The target is the UPF0235 protein PUV_11520 from Parachlamydia.

Target sequence: MTLSQTTLAIKVIPNASRNAILGWENDELKMYIASVPEKGKANEAVIKFLAKFLGLRKQQIQIIRGETNRHKILQIEGIDKTKLIDYINKNMG

Starting nanobody (VHH), numbered sequentially along the chain: QLQLVESGGGLVQAGGSMRLSCAASRNIDNFAVGWHRQAPGKQRELVAKIQADFTSYADSVKGRFTISRDNTKNTVYLQMNSLKVEDTAVYYCAAWRVLDQDPYWGQGTQVTVSS

Modelled complex:
């Protein structure tokens, strides 16, 4: 049996006053990240925030595309896409 | 696995204040935690939520209620100010994550606001 994995497209707005999920834009999840725009620090902040928001371990979330780009693709282990999207929509705001 | 116990409810005069506590049996730092209420004859409604780095509130309580978290005590609080008779309800604490099938619920605490 293979564990579920899914991808999530996000758009990161760094150097914000707080972390927040803003909603969907062009099939990307738009978010504020309260970290300086240095590439390693913003990426760490994204993973930490989403792990906490979803209630997952940080090791379940990896950036697989766009490490130096505000537009990123994440791989999330242990959850299917439908459940992930439903949870995000129910817990946004 | 996770037990939630509410406390702090009781009788209060309109315009008064009350603080509810939700004590968890273990660390809930990575859970979403919400206060819900159910008045007689009404559906249960979420009134306040704390999740990751943010809080949210139902319009009916915004500006009057404040949710907060103390992870060192595994406890979430609901500070209720400027209470109205309409706030009378059983208040429930719930905690949830993406992989849990159902939220964990406490048994509730009664809040009664008299005029």
């Amino acid at each position: 049996m293979t564990l579920s994995q899914t991808t999530l497209a996000i758009k990161v707005i760094p150097n914000a006053s707080r972390n927040a999920i803003l909603g969907w834009e062009n099939d990307e999840l738009k978010m504020y990240i309260a970290s300086v725009p240095e590439k390693g620090k913003a990426n760490e902040a994204v993973i930490k925030f989403l792990a906490k928001f979803l209630g997952l371990r940080k090791q379940q979330i990896q950036i697989i595309r766009g490490e130096t780009n505000r537009h990123k693709i994440l791989q999330i282990e242990g959850i299917d896409k439908t459940k992930l999207i439903d949870y995000i929509n129910k817990n946004m705001g | 696995q996770l037990q939630l116990v509410e406390s702090g409810g009781g009788l209060v005069q309109a315009g008064g204040s009350m603080r509810l506590s939700c004590a968890a049996s273990r660390n809930i730092d990575n859970f979403a935690v919400g206060w819900h209420r159910q008045a007689p004859g009404k559906q249960r409604e979420l009134v306040a939520k704390i999740q990751a780095d943010f809080t949210s509130y139902a319009d009916s309580v915004k500006g009057r209620f404040t949710i907060s978290r103390d992870n060192t005590k595994n406890t979430v609080y609901l500070q209720m100010n400027s209470l109205k008779v309409e706030d009378t309800a059983v208040y429930y604490c719930a905690a949830w994550r993406v992989l849990d099938q159902d939220p964990y619920w406490g048994q509730g605490t009664q809040v009664t606001v008299s005029s």

All structures and binding effects described here are model predictions, and experiments might show otherwise.

In the first trial, the D102E variant has a stronger predicted hold on the target than the starting design. Neither Asp102 nor Glu102, in the binder's CDR3, makes a steady target contact, and binder Asp29 loses its salt bridge with target Lys52, so the contacts do not explain the gain. The variant becomes the parent, the best design so far, on which the next mutation is made.

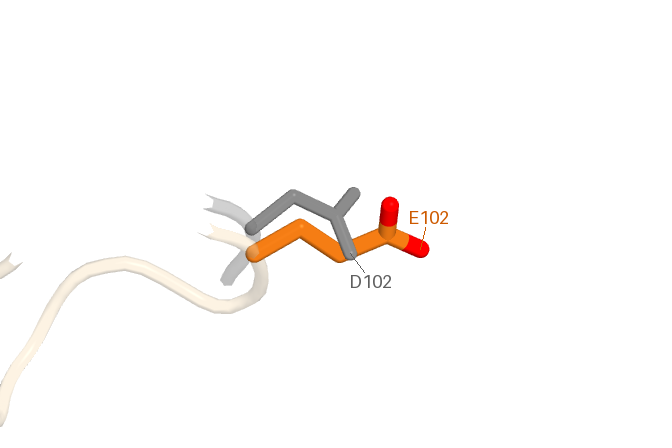
D102E, with the old side chain gray and the new one orange; target residues, blue in close-ups, are too distant to be drawn here. Here and below, any dashes link polar atoms that lie close in one sampled model; the text goes by what most predictions agree on, which may be fewer bonds.

For W96Q, the direction of predicted binding is steeply downward. In the parent, Trp96 of CDR3 rests against target Tyr87 and hydrogen-bonds to target Asn91, whereas Gln96 makes only a backbone hydrogen bond to Tyr87. Contacts in CDR2 also rearrange, with the hydrogen bond from binder Lys49 moving from the backbone of target Asn91 to that of Lys90. Glutamine probably cannot replace the broad packing surface of the indole ring.

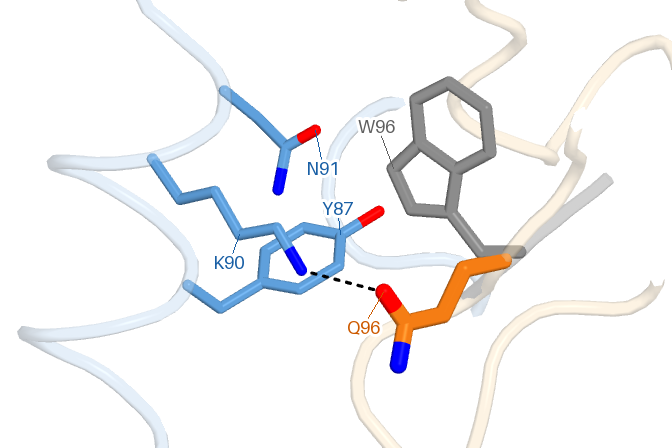
W96Q beside target Tyr87, Lys90 and Asn91.

With V98L in place, the binder roughly matches the parent in modelled binding. Val98 of CDR3 forms a backbone-to-backbone hydrogen bond with target Leu54 and nestles among target Leu54, Leu56, Ile79 and Tyr87. Leucine keeps all of this and also reaches target Lys83 and Leu84, while binder Gln51 loses its hydrogen bond to target Asn91. This hydrophobic patch seems to accept a larger aliphatic group without rewarding it, and Val98 stays.

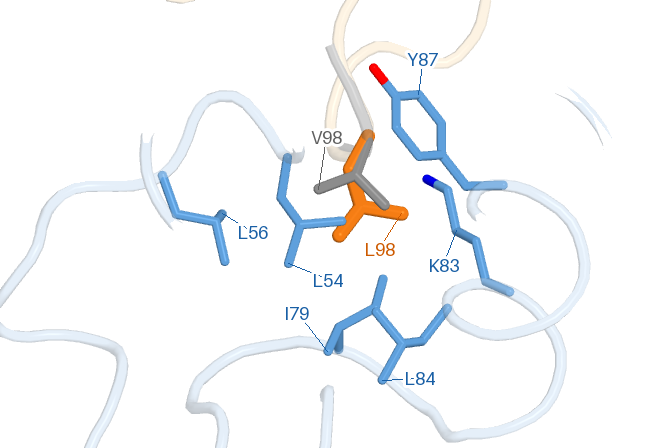
V98L among target Leu54, Leu56, Ile79, Lys83, Leu84 and Tyr87.

The next mutation is A52S, and the outcome is a large decline in predicted binding. Ala52 of CDR2 sets its methyl group against target Phe49, Lys52 and Phe53, all on a helix. The serine variant cannot be placed reliably on the target, perhaps because a hydroxyl is costly to bury against aromatic rings without a good hydrogen-bond partner.

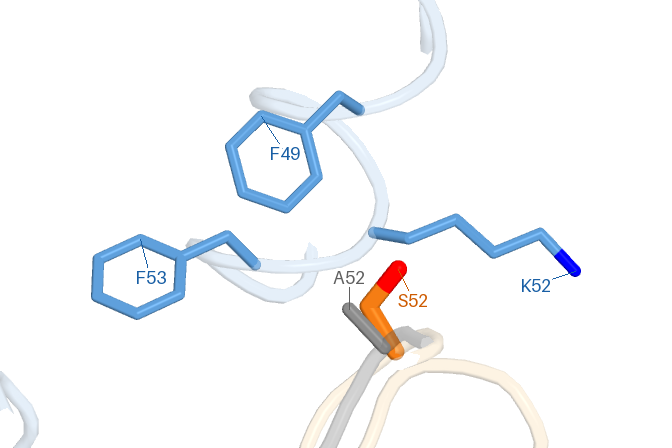
A52S facing target Phe49, Lys52 and Phe53.

For computed binding, L99F is very harmful. Leu99 of CDR3 lies against target Leu56 and Ile79, and with phenylalanine there the model finds no dependable binding arrangement. Both side chains are hydrophobic, which suggests that the difficulty lies in the size or flat shape of the ring.

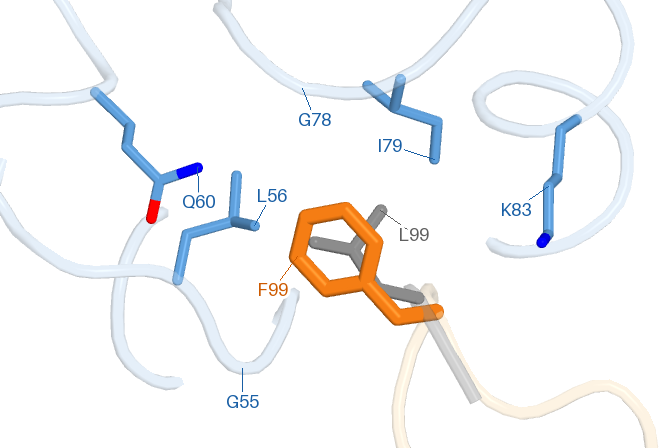
L99F near target Leu56, Gly78, Ile79 and Lys83.

L99T is predicted to weaken binding. Where leucine packs against target Leu56 and Ile79, the shorter, more polar threonine only grazes them, along with target Gly78 and Lys83. Binder Asp53 gains packing against target Asn19, and binder Gln51 loses its hydrogen bond to target Asn91. Reduced hydrophobic contact is the likely cost, and the parent keeps Leu99.

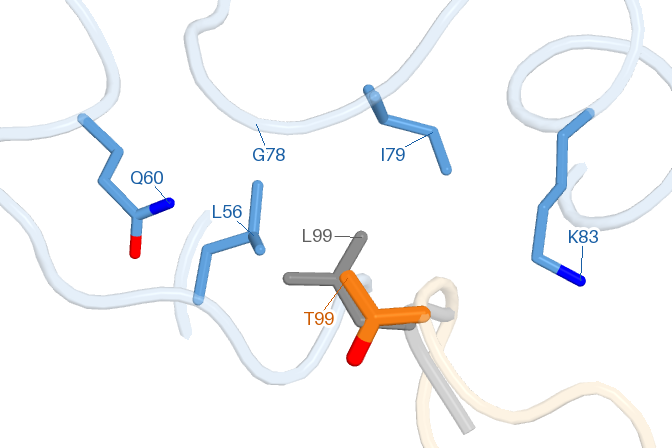
L99T with target Leu56, Gln60, Gly78, Ile79 and Lys83.

In the S56T variant, the binder's expected hold on the target is essentially unchanged. Ser56 of CDR2 only brushes target Gly93, whereas threonine hydrogen-bonds to its backbone. Binder Phe54 also gains contact with target Phe49, and binder Leu99 a backbone hydrogen bond to target Lys83. A bond to the target's terminal residue, which may be mobile, could be worth little. The mutation is not carried forward.

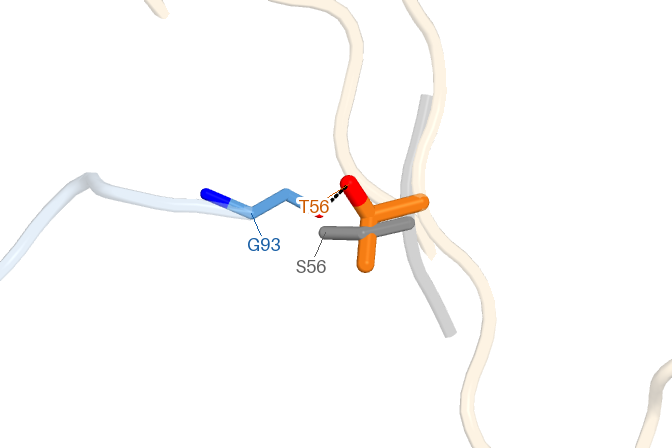
S56T next to target Gly93.

With V98D, predicted binding moves sharply downward. Valine's contacts with target Leu54, Leu56, Ile79 and Tyr87 give way to a complex too uncertain to interpret. Since leucine is tolerated here, the probable cause is the penalty for stripping water from a carboxylate and pressing it into a nonpolar patch.

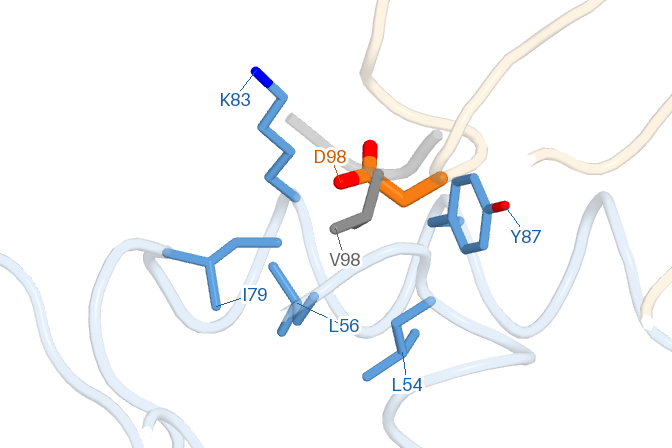
V98D laid onto the parent's pose, with target Leu54, Leu56, Ile79, Lys83 and Tyr87.

Carrying A52D, the binder falls far short of the parent in the predictions. No trustworthy pose emerges to replace alanine's fit against the target helix. Although target Lys52 offers a positive charge nearby, aspartate would also have to sit against target Phe49 and Phe53, which presumably suit it no better than they suit serine.

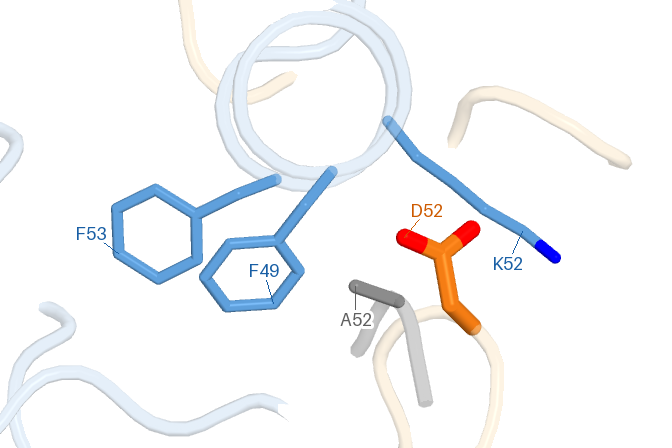
A52D superimposed on the parent's pose, with target Phe49, Lys52 and Phe53.

Another mutation at this site, A52L, brings a severe decline in modelled binding. Again the variant has no well-defined position on the target. Leucine is chemically compatible with the target phenylalanines that alanine touches, so the result points to a limit on space as well as on polarity.

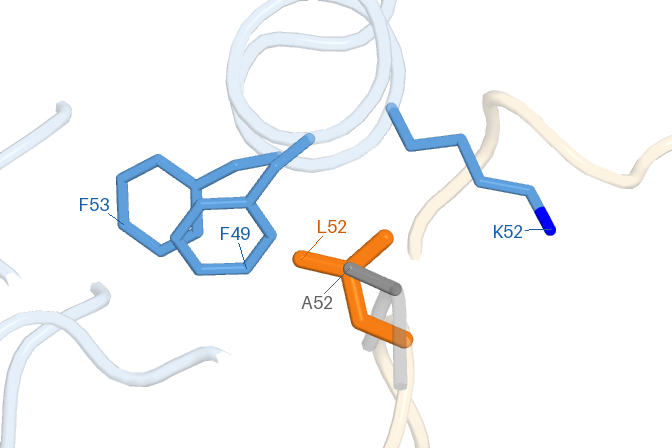
A52L beside target Phe49, Lys52 and Phe53.

To predicted binding, W96M is highly detrimental. The model gives no credible complex in which to look for tryptophan's former contacts with target Tyr87 and Asn91. Methionine is hydrophobic but flexible, and its side chain cannot donate a hydrogen bond, so nonpolar character alone appears insufficient here.

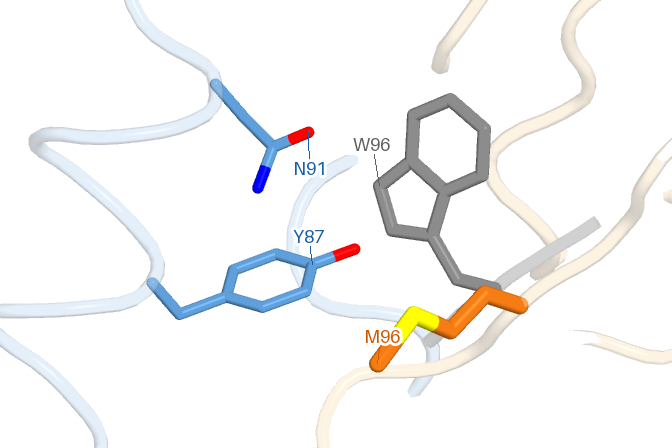
W96M with target Tyr87 and Asn91.

The calculations predict that A52V weakens binding. Valine preserves alanine's contacts with target Phe49, Lys52 and Phe53, but the flanking binder residues lose hydrogen bonds, Gln51 to target Asn91 and Asp53 to target Asn19. The loss is milder than with serine, aspartate or leucine, consistent with a tight nonpolar site where valine fits only by disturbing its neighbours. Ala52 is retained.

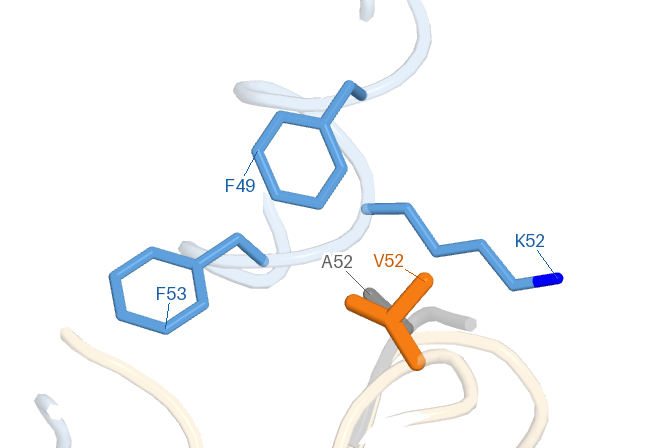
A52V against target Phe49, Lys52 and Phe53.

In the W96N variant, the computed hold on the target is much weaker. Its binding geometry is unresolved, but asparagine is probably too small to cover target Tyr87 and reach target Asn91 as tryptophan does. Taken with glutamine and methionine, it suggests that the site needs the indole's combination of a large flat face and a hydrogen-bond donor.

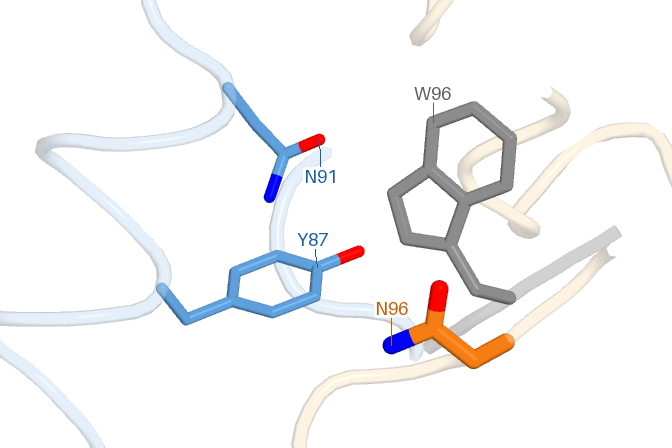
W96N near target Tyr87 and Asn91.

For K49R, the predicted shift in binding is strongly downward. Lys49 of CDR2 donates a hydrogen bond to the backbone of target Asn91, and the arginine variant yields no reliable complex. Because the positive charge is conserved, the bulk or geometry of the guanidinium group is the more plausible cause.

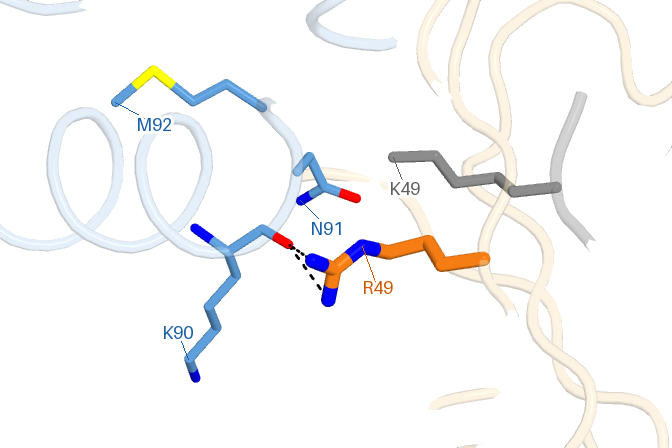
K49R alongside target Lys90, Asn91 and Met92.

With L99W in place, the binder is predicted to underperform the parent by a wide margin. Leucine's packing against target Leu56 and Ile79 has no clear counterpart, as the variant's placement is uncertain. The result echoes phenylalanine: aromatic rings seem too bulky for this site, while threonine seems to fill too little of it.

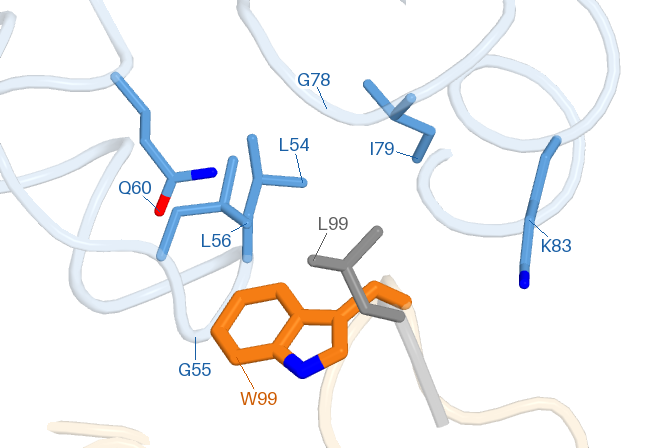
L99W overlaid on the parent's pose, with target residues including Leu54, Leu56, Ile79 and Lys83.

In CDR1, the mutation N30W produces a large decline in expected binding. Binder Asn30 lies against target Gly55, whereas tryptophan leans on target Ala51 and Lys52. The hydrogen bond from binder Gln51 to target Asn91 disappears, but V98L loses it too without a net penalty, so the contacts do not account for the size of the drop.

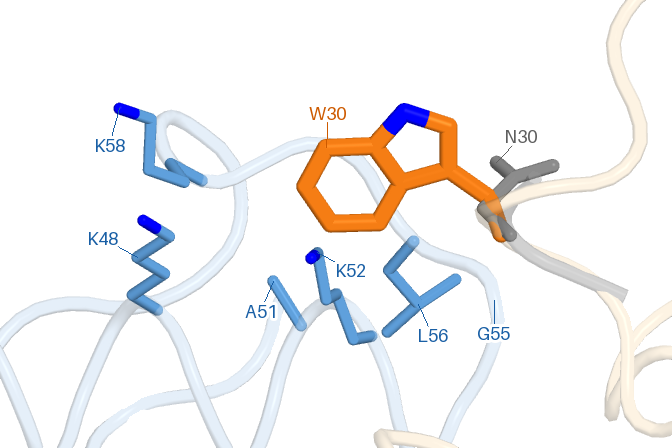
N30W near target Lys48, Ala51, Lys52 and Gly55.

For predicted binding, N30Y is beneficial. Tyrosine likewise exchanges the contact with target Gly55 for packing against target Ala51 and Lys52, but no contact is lost elsewhere. Its smaller ring may cover the alanine methyl and the hydrocarbon stem of the lysine without the strain that tryptophan might impose, although the contacts alone scarcely separate the two. N30Y/D102E becomes the parent.

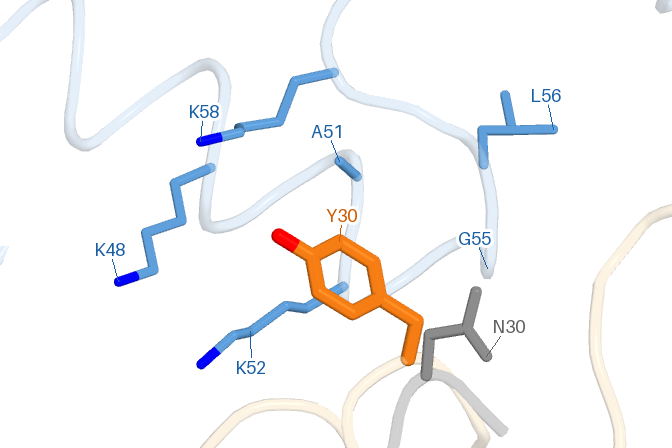
N30Y beside target Lys48, Ala51, Lys52 and Gly55.

F54L is predicted to strengthen binding. In the parent, Phe54 of CDR2 makes only glancing contact with target Arg18 and Gly93. Leucine instead settles against target Asn19 and Phe49, and the adjacent binder Asp53 gains a salt bridge with target Lys52. The smaller, branched side chain appears to fit this surface better and may help its neighbour reach the lysine. N30Y/F54L/D102E is carried forward.

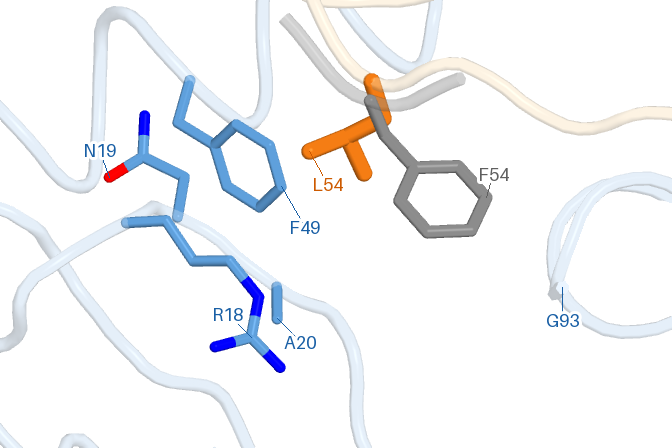
F54L with target Arg18, Asn19, Ala20, Phe49 and Gly93.

In the L54I variant, the binder's modelled hold on the target is about the same as the parent's. Isoleucine keeps the contact with target Phe49 but gives up target Asn19, while binder Ser56 gains a hydrogen bond to the backbone of target Gly93. Either aliphatic isomer seems adequate, and the parent keeps leucine.

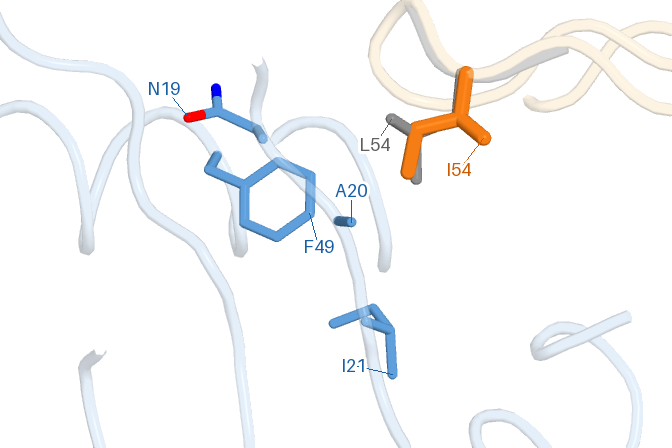
L54I with target Asn19, Ala20, Ile21 and Phe49.

The best design in the series is N30Y/F54L/D102E, which ranks far above the starting design in predicted binding and has a confidently modelled interface.

Its sequence is: QLQLVESGGGLVQAGGSMRLSCAASRNIDYFAVGWHRQAPGKQRELVAKIQADLTSYADSVKGRFTISRDNTKNTVYLQMNSLKVEDTAVYYCAAWRVLDQEPYWGQGTQVTVSS

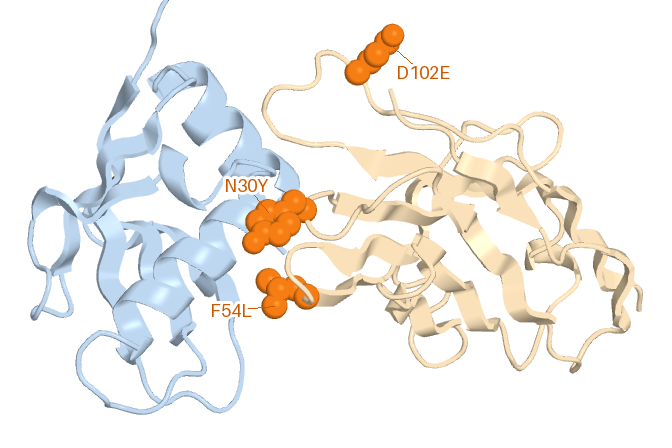
The whole final complex, with the target pale blue, the binder pale orange and the side chains of N30Y/F54L/D102E as orange spheres.

Against this target, the predictions favor a binder that covers two neighbouring nonpolar surfaces with closely sized side chains. On the target helix bearing Phe49, Ala51, Lys52 and Phe53, they favor alanine at binder position 52, leucine or isoleucine over phenylalanine at 54, and tyrosine at 30. On the patch formed by target Leu54, Leu56, Ile79 and Tyr87, they favor tryptophan at binder position 96, valine or leucine at 98 with its backbone hydrogen bond intact, and leucine at 99.

Polar contacts surround this packing in the best model. Binder Lys49 and Gln51 hydrogen-bond to target Asn91, Gln51 also bonds to target Tyr87 and the backbone of target Phe53, and binder Asp29 and Asp53 both pair with target Lys52, though of these binder residues only Lys49 is tested by mutation. Glutamate is preferred to aspartate at binder position 102 for reasons the contacts do not reveal. In the binder, the predictions argue against polarity or added bulk at 52, a negative charge at 98, aromatic rings or threonine at 99, tryptophan at 30, arginine at 49, and smaller substitutes for Trp96.